# Editing a minibinder against an HPt domain-containing protein

The target is an HPt domain-containing protein from Planctomycetaceae.

Target sequence: MTILVNSNASNDVSSLVKSIYADEADFQELLEYFVSALPERRMQLLAGMEEGDLFTLKSVAHQLKGAGGGYGYPGLTERAQQLEMACRAEKHAEIPGTLKNLVSYIDQICR

Starting binder: DSSAVEKFYEIFDRLMERLIKAAEKAAKDDDDGDKSAEEVIKKLAKKLEKALKMLESFIDFEENN

This is the structural model for those sequences.
């Protein structure tokens, strides 16, 4: 994760996705712990796509959909739901785009 | 059994301690802090509810996989 040293140039920080609970000081450790678990899920998604493993894609998307609601990341839930639905329906043409949207959003959370 | 559960438990303990102290103060200071103590209690109760939902989501995140 890279944060610009020039604090007045916080434009890069403004591109980060934050939880709707980001202002709750008591929740910071829990939010950070959750965010620290996202890179592994990102790797599982990419590996699942490479292997054509729709079960893994669906399973990880289902996990992220639920966790997005709980940790206050509605955009994560939305994108995870789109991937999960595409996998359930075996809409192979839709899976690459929905996967890209989900992975890109995870990157915005984790920066 | 994960460290995330332990951290949730610590956070719950801290919030519960603050809630209990606010309730005790409200019980003692009828003059001073009825509104203030009640508002603090409401805020802490909402935080406890949010923390519980986060814990439930995290447990589901770790167990269902």
């Amino acid at each position: 994760m890279t944060i610009l040293v020039n604090s007045n140039a916080s434009n890069d920080v403004s591109s980060l996705v934050k939880s709707i609970y980001a202002d709750e000081a008591d929740f910071q450790e829990l939010l950070e712990y959750f965010v620290s678990a996202l890179p592994e899920r990102r790797m599982q998604l990419l590996a699942g796509m490479e292997e054509g493993d729709l079960f893994t894609l669906k399973s990880v998307a289902h996990q992220l959909k639920g966790a997005g609601g709980g940790y206050g990341y509605p955009g994560l839930t939305e994108r995870a739901q789109q991937l999960e639905m595409a996998c359930r329906a075996e809409k192979h043409a839709e899976i690459p785009g929905t996967l890209k949207n989900l992975v890109s959003y995870i990157d915005q959370i984790c920066r | 059994d994960s460290s995330a559960v332990e951290k949730f438990y610590e956070i719950f303990d801290r919030l519960m301690e603050r809630l209990i102290k606010a309730a005790e103060k409200a019980a003692k200071d009828d003059d001073d802090g009825d509104k203030s103590a009640e508002e603090v209690i409401k805020k802490l109760a909402k935080k406890l509810e949010k923390a519980l939902k986060m814990l439930e989501s995290f447990i589901d995140f770790e167990e269902n996989n």

All structures and binding outcomes here are computed, not measured.

## K7V, I11R and F58V

In the binder's first helix, Lys7 has no steady partner and Ile11 rests on target Leu30. In its second, Phe58 lies against target Tyr33 and Tyr71. Do K7V, I11R and F58V together improve recognition of the target?

Result: No, predicted recognition worsens, and the edits are dropped. The mutant cannot be placed reliably. Charging one hydrophobic contact and shrinking another could both hurt, but neither is tested alone.

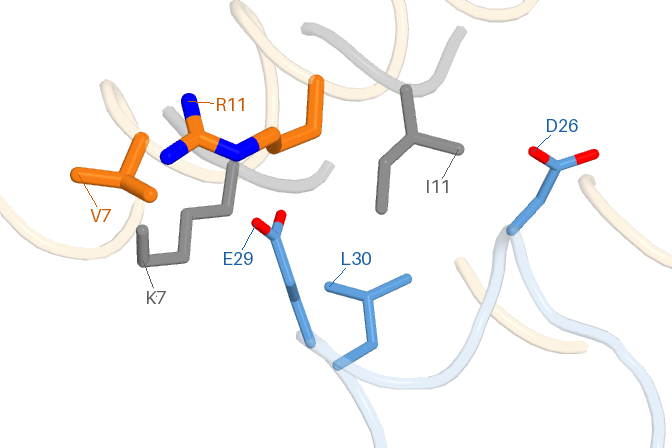
I11R and K7V, overlaid on the earlier pose near target Asp26, Glu29 and Leu30, with old side chains gray, new ones orange and target residues blue. Each close-up shows one of several predicted models, with close polar atoms joined by dashes; the text counts only contacts that most of the models share.

## F61L

Late in the second helix, binder Phe61 nestles among target Phe34, Arg41, Gln63, Leu64 and Ala67. Would one expect F61L to bind less well than the starting design?

Result: No, comparable binding is expected, and Phe61 stays. Leucine loses Leu64 and Ala67 but keeps the other partners, which apparently suffices.

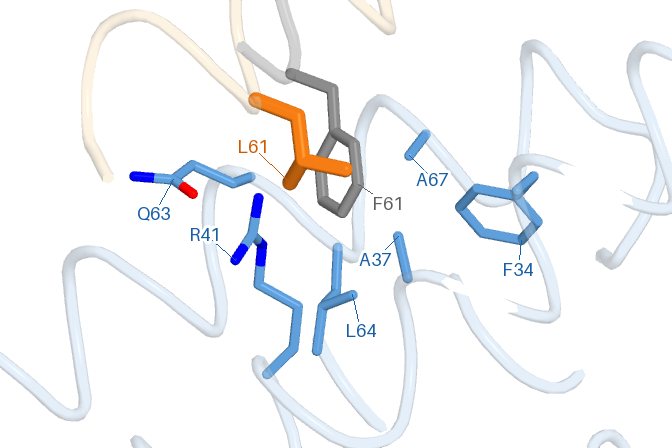
F61L among target Phe34, Arg41, Gln63, Leu64 and Ala67.

## A51R

Binder Ala51, in the second helix, only grazes target Phe27. What is the binding verdict on A51R?

Result: Unfavorable, with much weaker predicted binding, so Ala51 stays. No dependable bound structure emerges. A long, charged side chain probably fits poorly so close to the target's aromatic ring.

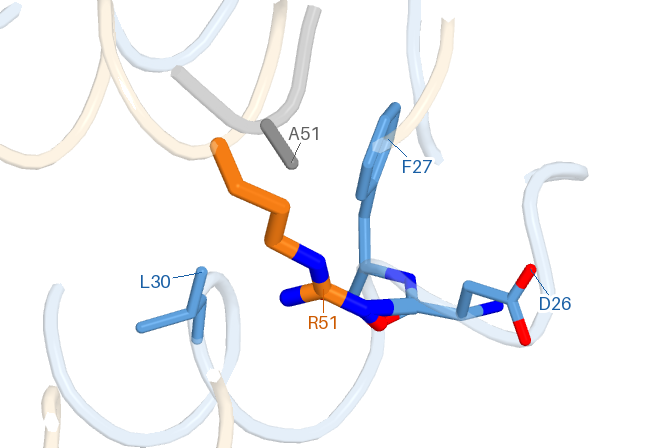
A51R near target Asp26, Phe27 and Leu30.

## S3T, F8N and K47M

In the binder's first helix, Ser3 brushes target Tyr33 and Phe8 leans on target Leu30. In the second, Lys47 forms salt bridges with target Glu24 and Asp26. Is the S3T, F8N, K47M mutant worth pursuing for binding?

Result: No, it is predicted to bind worse and is set aside. Its placement is uncertain. Losing either the hydrophobic ring or the positive charge could be responsible.

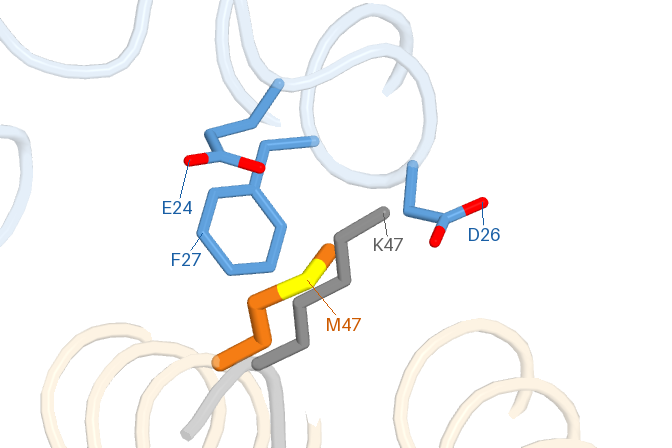
K47M beside target Glu24, Asp26 and Phe27.

## K47M and A51G

Binder Lys47 pairs with target Glu24 and Asp26, and Ala51 sits at the edge of target Phe27. Would the K47M, A51G mutant bind more weakly than the starting design, or more strongly?

Result: More weakly, by prediction, with no clear binding geometry, and neither edit is kept. This second setback involving K47M suggests the salt bridges matter, although glycine could also destabilize the helix.

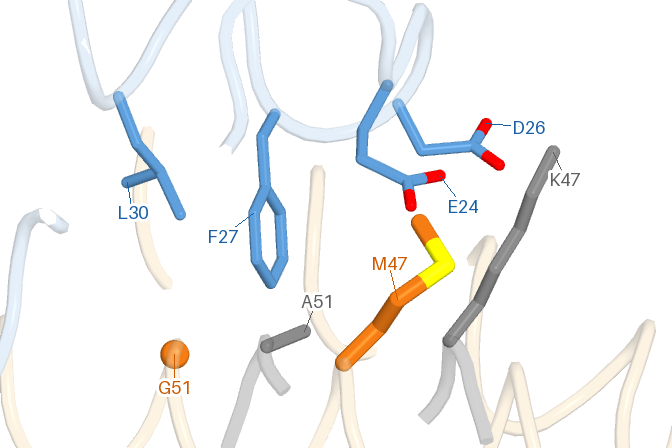
K47M and A51G with target Glu24, Asp26, Phe27 and Leu30.

## L15K, F58P and F61D

Binder Leu15, in the first helix, contacts target Asp26. Binder Phe58 meets target Tyr33 and Tyr71, while Phe61 fills the site around target Phe34. Do L15K, F58P and F61D confer better recognition?

Result: No, computed recognition is far worse, no convincing complex forms, and the edits are discarded. Proline tends to break helices and aspartate suits nonpolar surroundings poorly, though each edit's share is unknown.

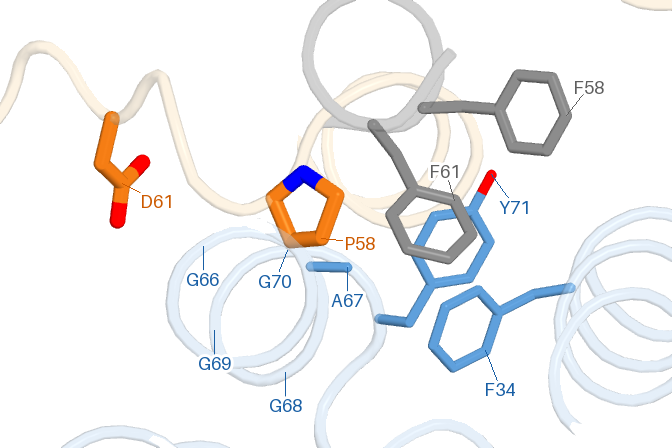
F61D and F58P, overlaid on the earlier pose near target Phe34, Ala67 and Tyr71.

## S3D

Ser3, near the binder's amino terminus, skims target Tyr33. Would one anticipate weaker binding from S3D?

Result: No, similar binding is predicted, and the edit is not adopted. Aspartate makes the same glancing contact, so its charge probably remains in solvent.

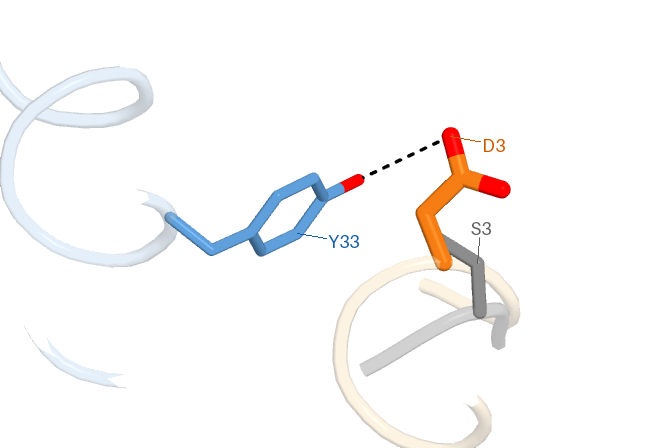
S3D beside target Tyr33.

## S3P

S3P puts proline at the same binder position, where serine just reaches target Tyr33. What is the verdict on binding?

Result: Indifferent, with no real predicted change, so Ser3 stays. Proline also just reaches Tyr33, and is likely tolerated because a helix's first turn does not need its backbone NH for helical hydrogen bonds.

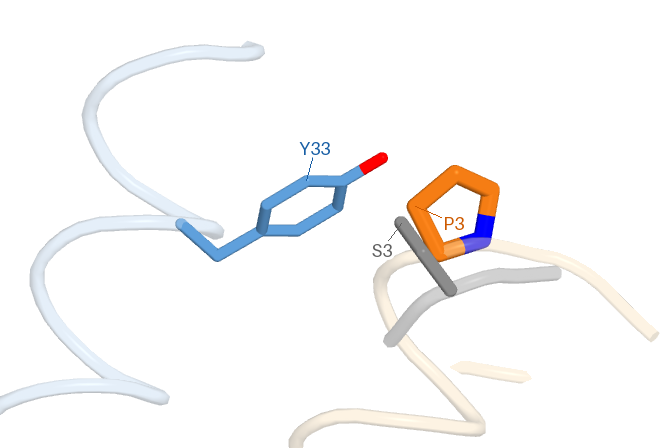
S3P beside target Tyr33.

## S57I and F58W

In the second helix, binder Ser57 lightly touches target Gly66, Ala67, Gly70 and Tyr71, while Phe58 rests on target Tyr33 and Tyr71. Is the S57I, F58W mutant worth pursuing?

Result: Yes, it is predicted to bind better and becomes the best design so far. Ile57 presses against Ala67, Gly70 and Tyr71, and Trp58 against target Tyr33 and Ala37. Binder Lys7 and Arg14 gain salt bridges to target Glu29 and Asp26, respectively. Fuller hydrophobic packing plausibly helps, but the credit belongs to the pair.

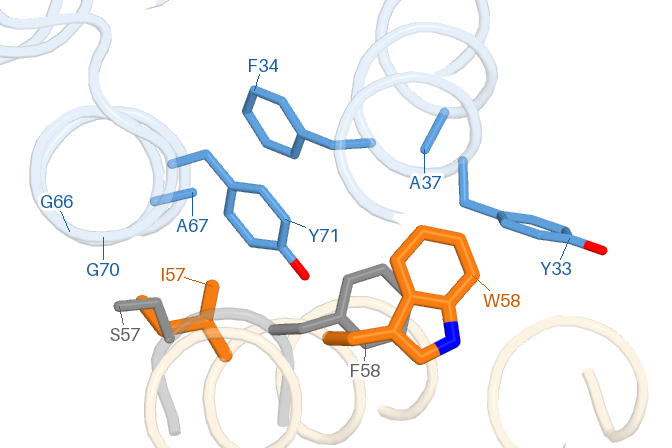
S57I and F58W against target Tyr33, Ala37, Ala67, Gly70 and Tyr71.

## W58Y

Binder Trp58 now covers target Tyr33 and Ala37. Would W58Y bind more weakly than the best design so far, or more strongly?

Result: Probably neither, as modelled binding is roughly equal, and Trp58 stays. Tyrosine keeps Tyr33 but not Ala37. Binder Lys7 releases target Glu29, while Phe8 reaches Tyr33 and Ile11 reaches Glu29. These shifts may offset each other.

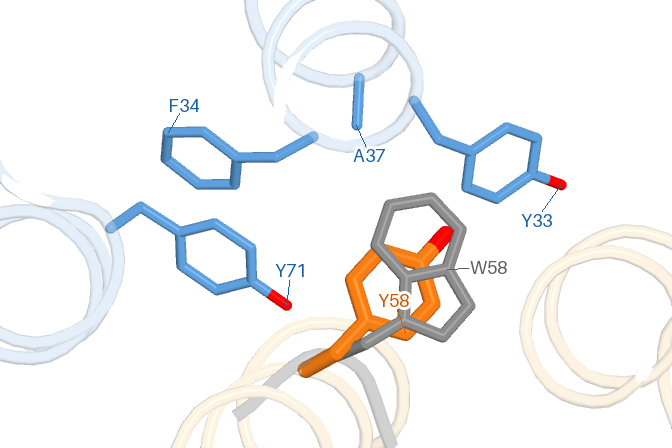
W58Y near target Tyr33, Phe34, Ala37 and Tyr71.

## S3G, E62M and N64G

Binder Ser3 now rests on target Tyr33, and Glu62, in the second helix, has no steady partner. Asn64, in the terminal loop, grazes target Arg41, Gln44 and Gln63. Do S3G, E62M and N64G improve recognition?

Result: Yes, predicted recognition improves, and all three edits carry forward. Gly64 makes a backbone hydrogen bond to Gln63, while Gly3 and Met62 merely brush Tyr33 and Arg41, respectively. Binder Phe61 regains target Leu64, though some other packing is lost. Glycine may let the loop settle against the target, but no edit is isolated.

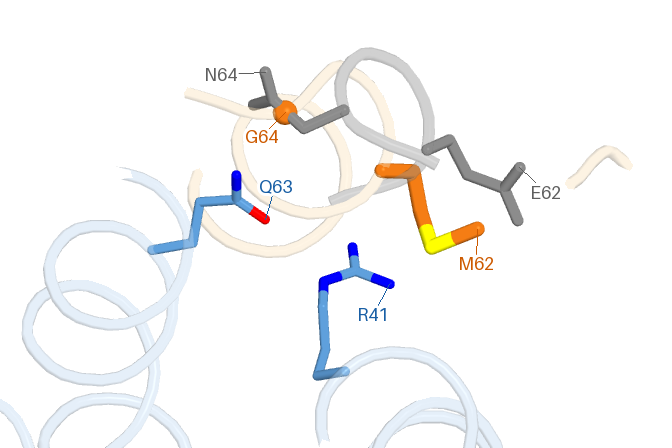
N64G and E62M near target Arg41 and Gln63.

## R18K, I57L and F61E

Binder Arg18, in the first helix, forms a salt bridge with target Asp26. Ile57 sits on target Ala67 and Tyr71, and Phe61 fills its site, with a backbone hydrogen bond to target Arg41. Would one expect R18K, I57L and F61E to weaken binding?

Result: Yes, much weaker binding is expected, and the mutant is dropped. Lys18 keeps the salt bridge, and Leu57 shifts to target Gly66. Glu61 keeps the hydrogen bond and pairs with Arg41's charge, but the ring's packing is gone. A new salt bridge seemingly cannot repay the lost hydrophobic contact.

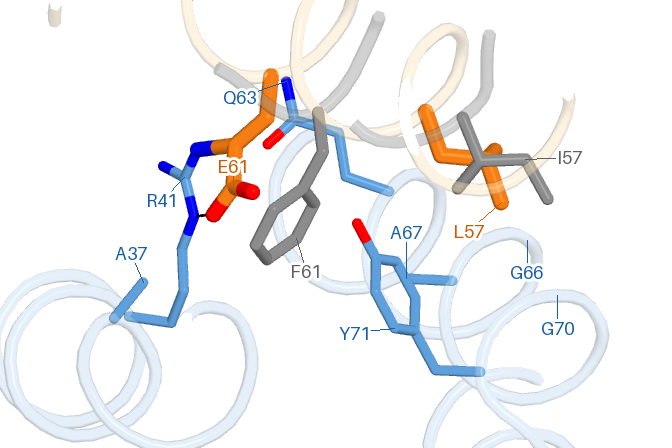
F61E and I57L near target Arg41, Gln63, Gly66, Ala67 and Tyr71.

## K50I

Binder Lys50, in the second helix, lies across target Tyr21 and Phe27. What is the binding verdict on K50I?

Result: Indifferent, with little computed change, so Lys50 stays. Isoleucine meets the same rings, suggesting that lysine's carbon chain matters more here than its charge.

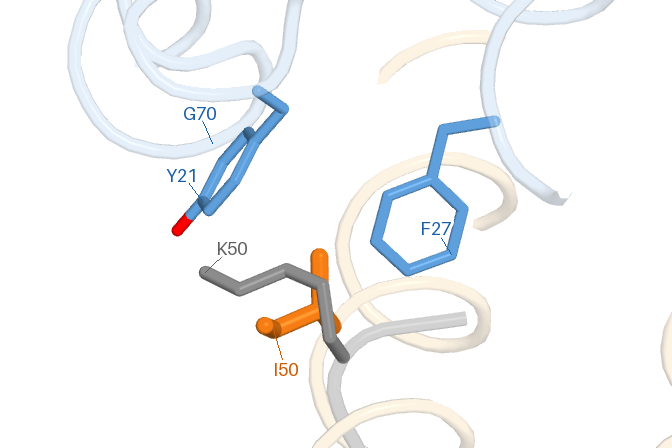
K50I with target Tyr21, Phe27 and Gly70.

## A4Q, R18H and G64Y

Binder Ala4, early in the first helix, contacts target Tyr33. Arg18 pairs with target Asp26, and Gly64 hydrogen-bonds to target Gln63. Is the A4Q, R18H, G64Y mutant worth pursuing?

Result: No, it is predicted to bind worse and is not kept. Gln4 retains Tyr33, but His18 hardly reaches Asp26 and Tyr64 finds no steady partner. Binder Lys7 also loses target Glu29. The missing salt bridges and hydrogen bond may together explain the decline.

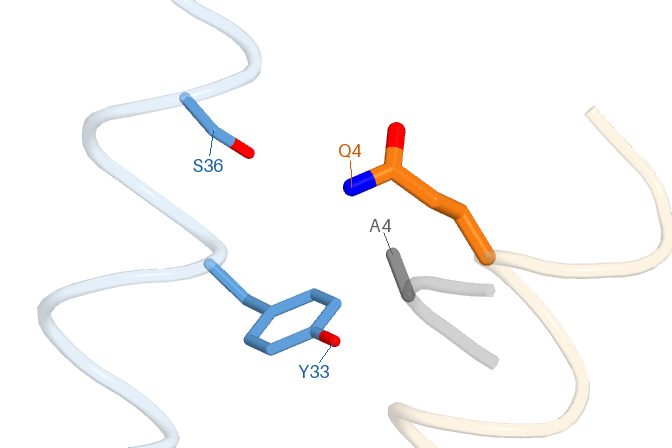
A4Q near target Tyr33 and Ser36, with the old binder overlaid on the new pose.

## F8A and F61L

Binder Phe8 leans on target Leu30, and Phe61 sits among target Phe34, Arg41, Gln63, Leu64 and Ala67. Would F8A with F61L make binding weaker or stronger?

Result: Weaker, according to the prediction, so both phenylalanines stay. Ala8 loses steady contact, Leu61 retains only Phe34 and Arg41, and the first helix rearranges its contacts. F61L alone is neutral in the starting design, which points toward F8A, although the background now differs.

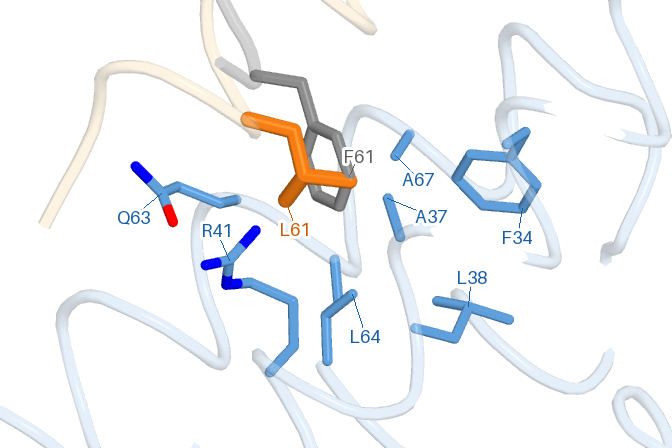
F61L among target Phe34, Arg41, Gln63, Leu64 and Ala67.

## G3E and K50I

Binder Gly3 skims target Tyr33, and Lys50 lies on target Tyr21 and Phe27. Do G3E and K50I confer improved recognition?

Result: No, predicted recognition is essentially unaffected, and neither edit is adopted. Both new residues keep the old contacts. A little added packing elsewhere along the second helix brings no evident benefit.

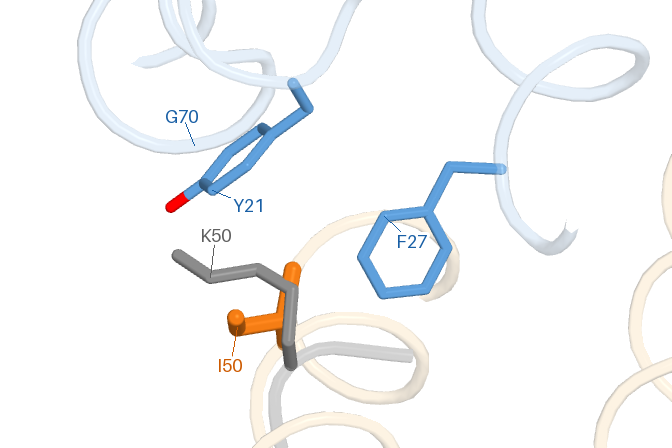
K50I near target Tyr21, Phe27 and Gly70.

## I11L

Binder Ile11, in the first helix, rests on target Leu30. Would one expect I11L to bind less well than the best design so far?

Result: No, better binding is expected, and the edit is kept. Leu11 instead meets target Asp26 and Phe27, and binder Lys47 gains packing against Asp26. Leucine branches farther from the backbone, which may fit this surface better. The contacts explain the gain only partly, since binder Lys7 loses Leu30 and Glu10 approaches the like-charged target Glu29.

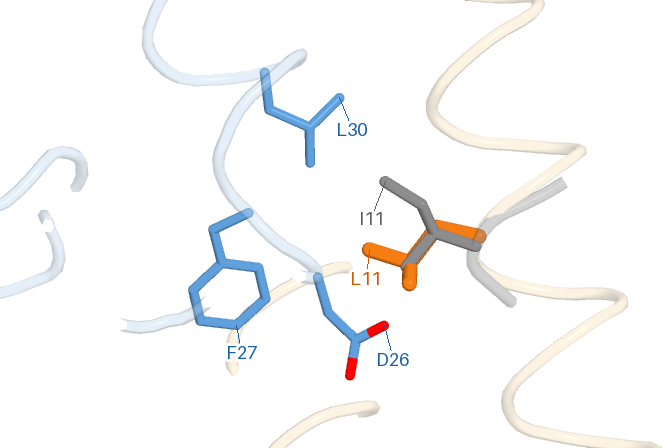
I11L beside target Asp26, Phe27 and Leu30.

## S3G, I11L, S57I, F58W, E62M and N64G combined

The overall best design carries these six edits. It has a confidently modelled interface and is predicted to bind far better than the start.

Final binder: DSGAVEKFYELFDRLMERLIKAAEKAAKDDDDGDKSAEEVIKKLAKKLEKALKMLEIWIDFMEGN

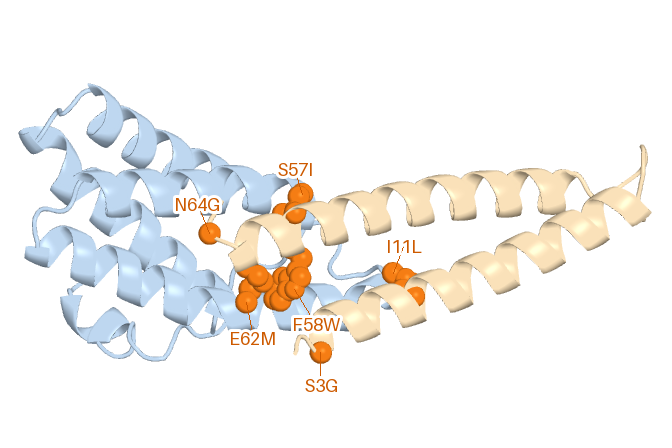
The whole final complex, with the target pale blue, the binder pale orange and side chains that differ from the start as orange spheres.

## What this target wants from a binder

The predictions favor a hydrophobic face on the binder's second helix: Met54 on target Phe27, Leu30 and Tyr71, Ile57 on target Ala67 and Tyr71, an aromatic residue at 58 against target Tyr33, and Phe61 beside target Phe34 and Arg41. Leucine can serve at 61, at least in the starting design. On the first helix, they favor leucine at 11 and probably a large hydrophobic residue at 8.

Positive charges appear to complement this core. Binder Arg14, Arg18 and Lys47 pair with target Asp26, Lys47 also with Glu24, and Lys7 with Glu29. Glycine at binder position 64 may help the loop reach target Gln63. Position 3 is permissive, and 50 accepts lysine or isoleucine.

The predictions argue clearly against arginine in place of binder Ala51. On the less certain evidence of combined edits, they also disfavor acids at 61, proline or valine at 58, arginine at 11, and removing the positive charge at 18 or 47.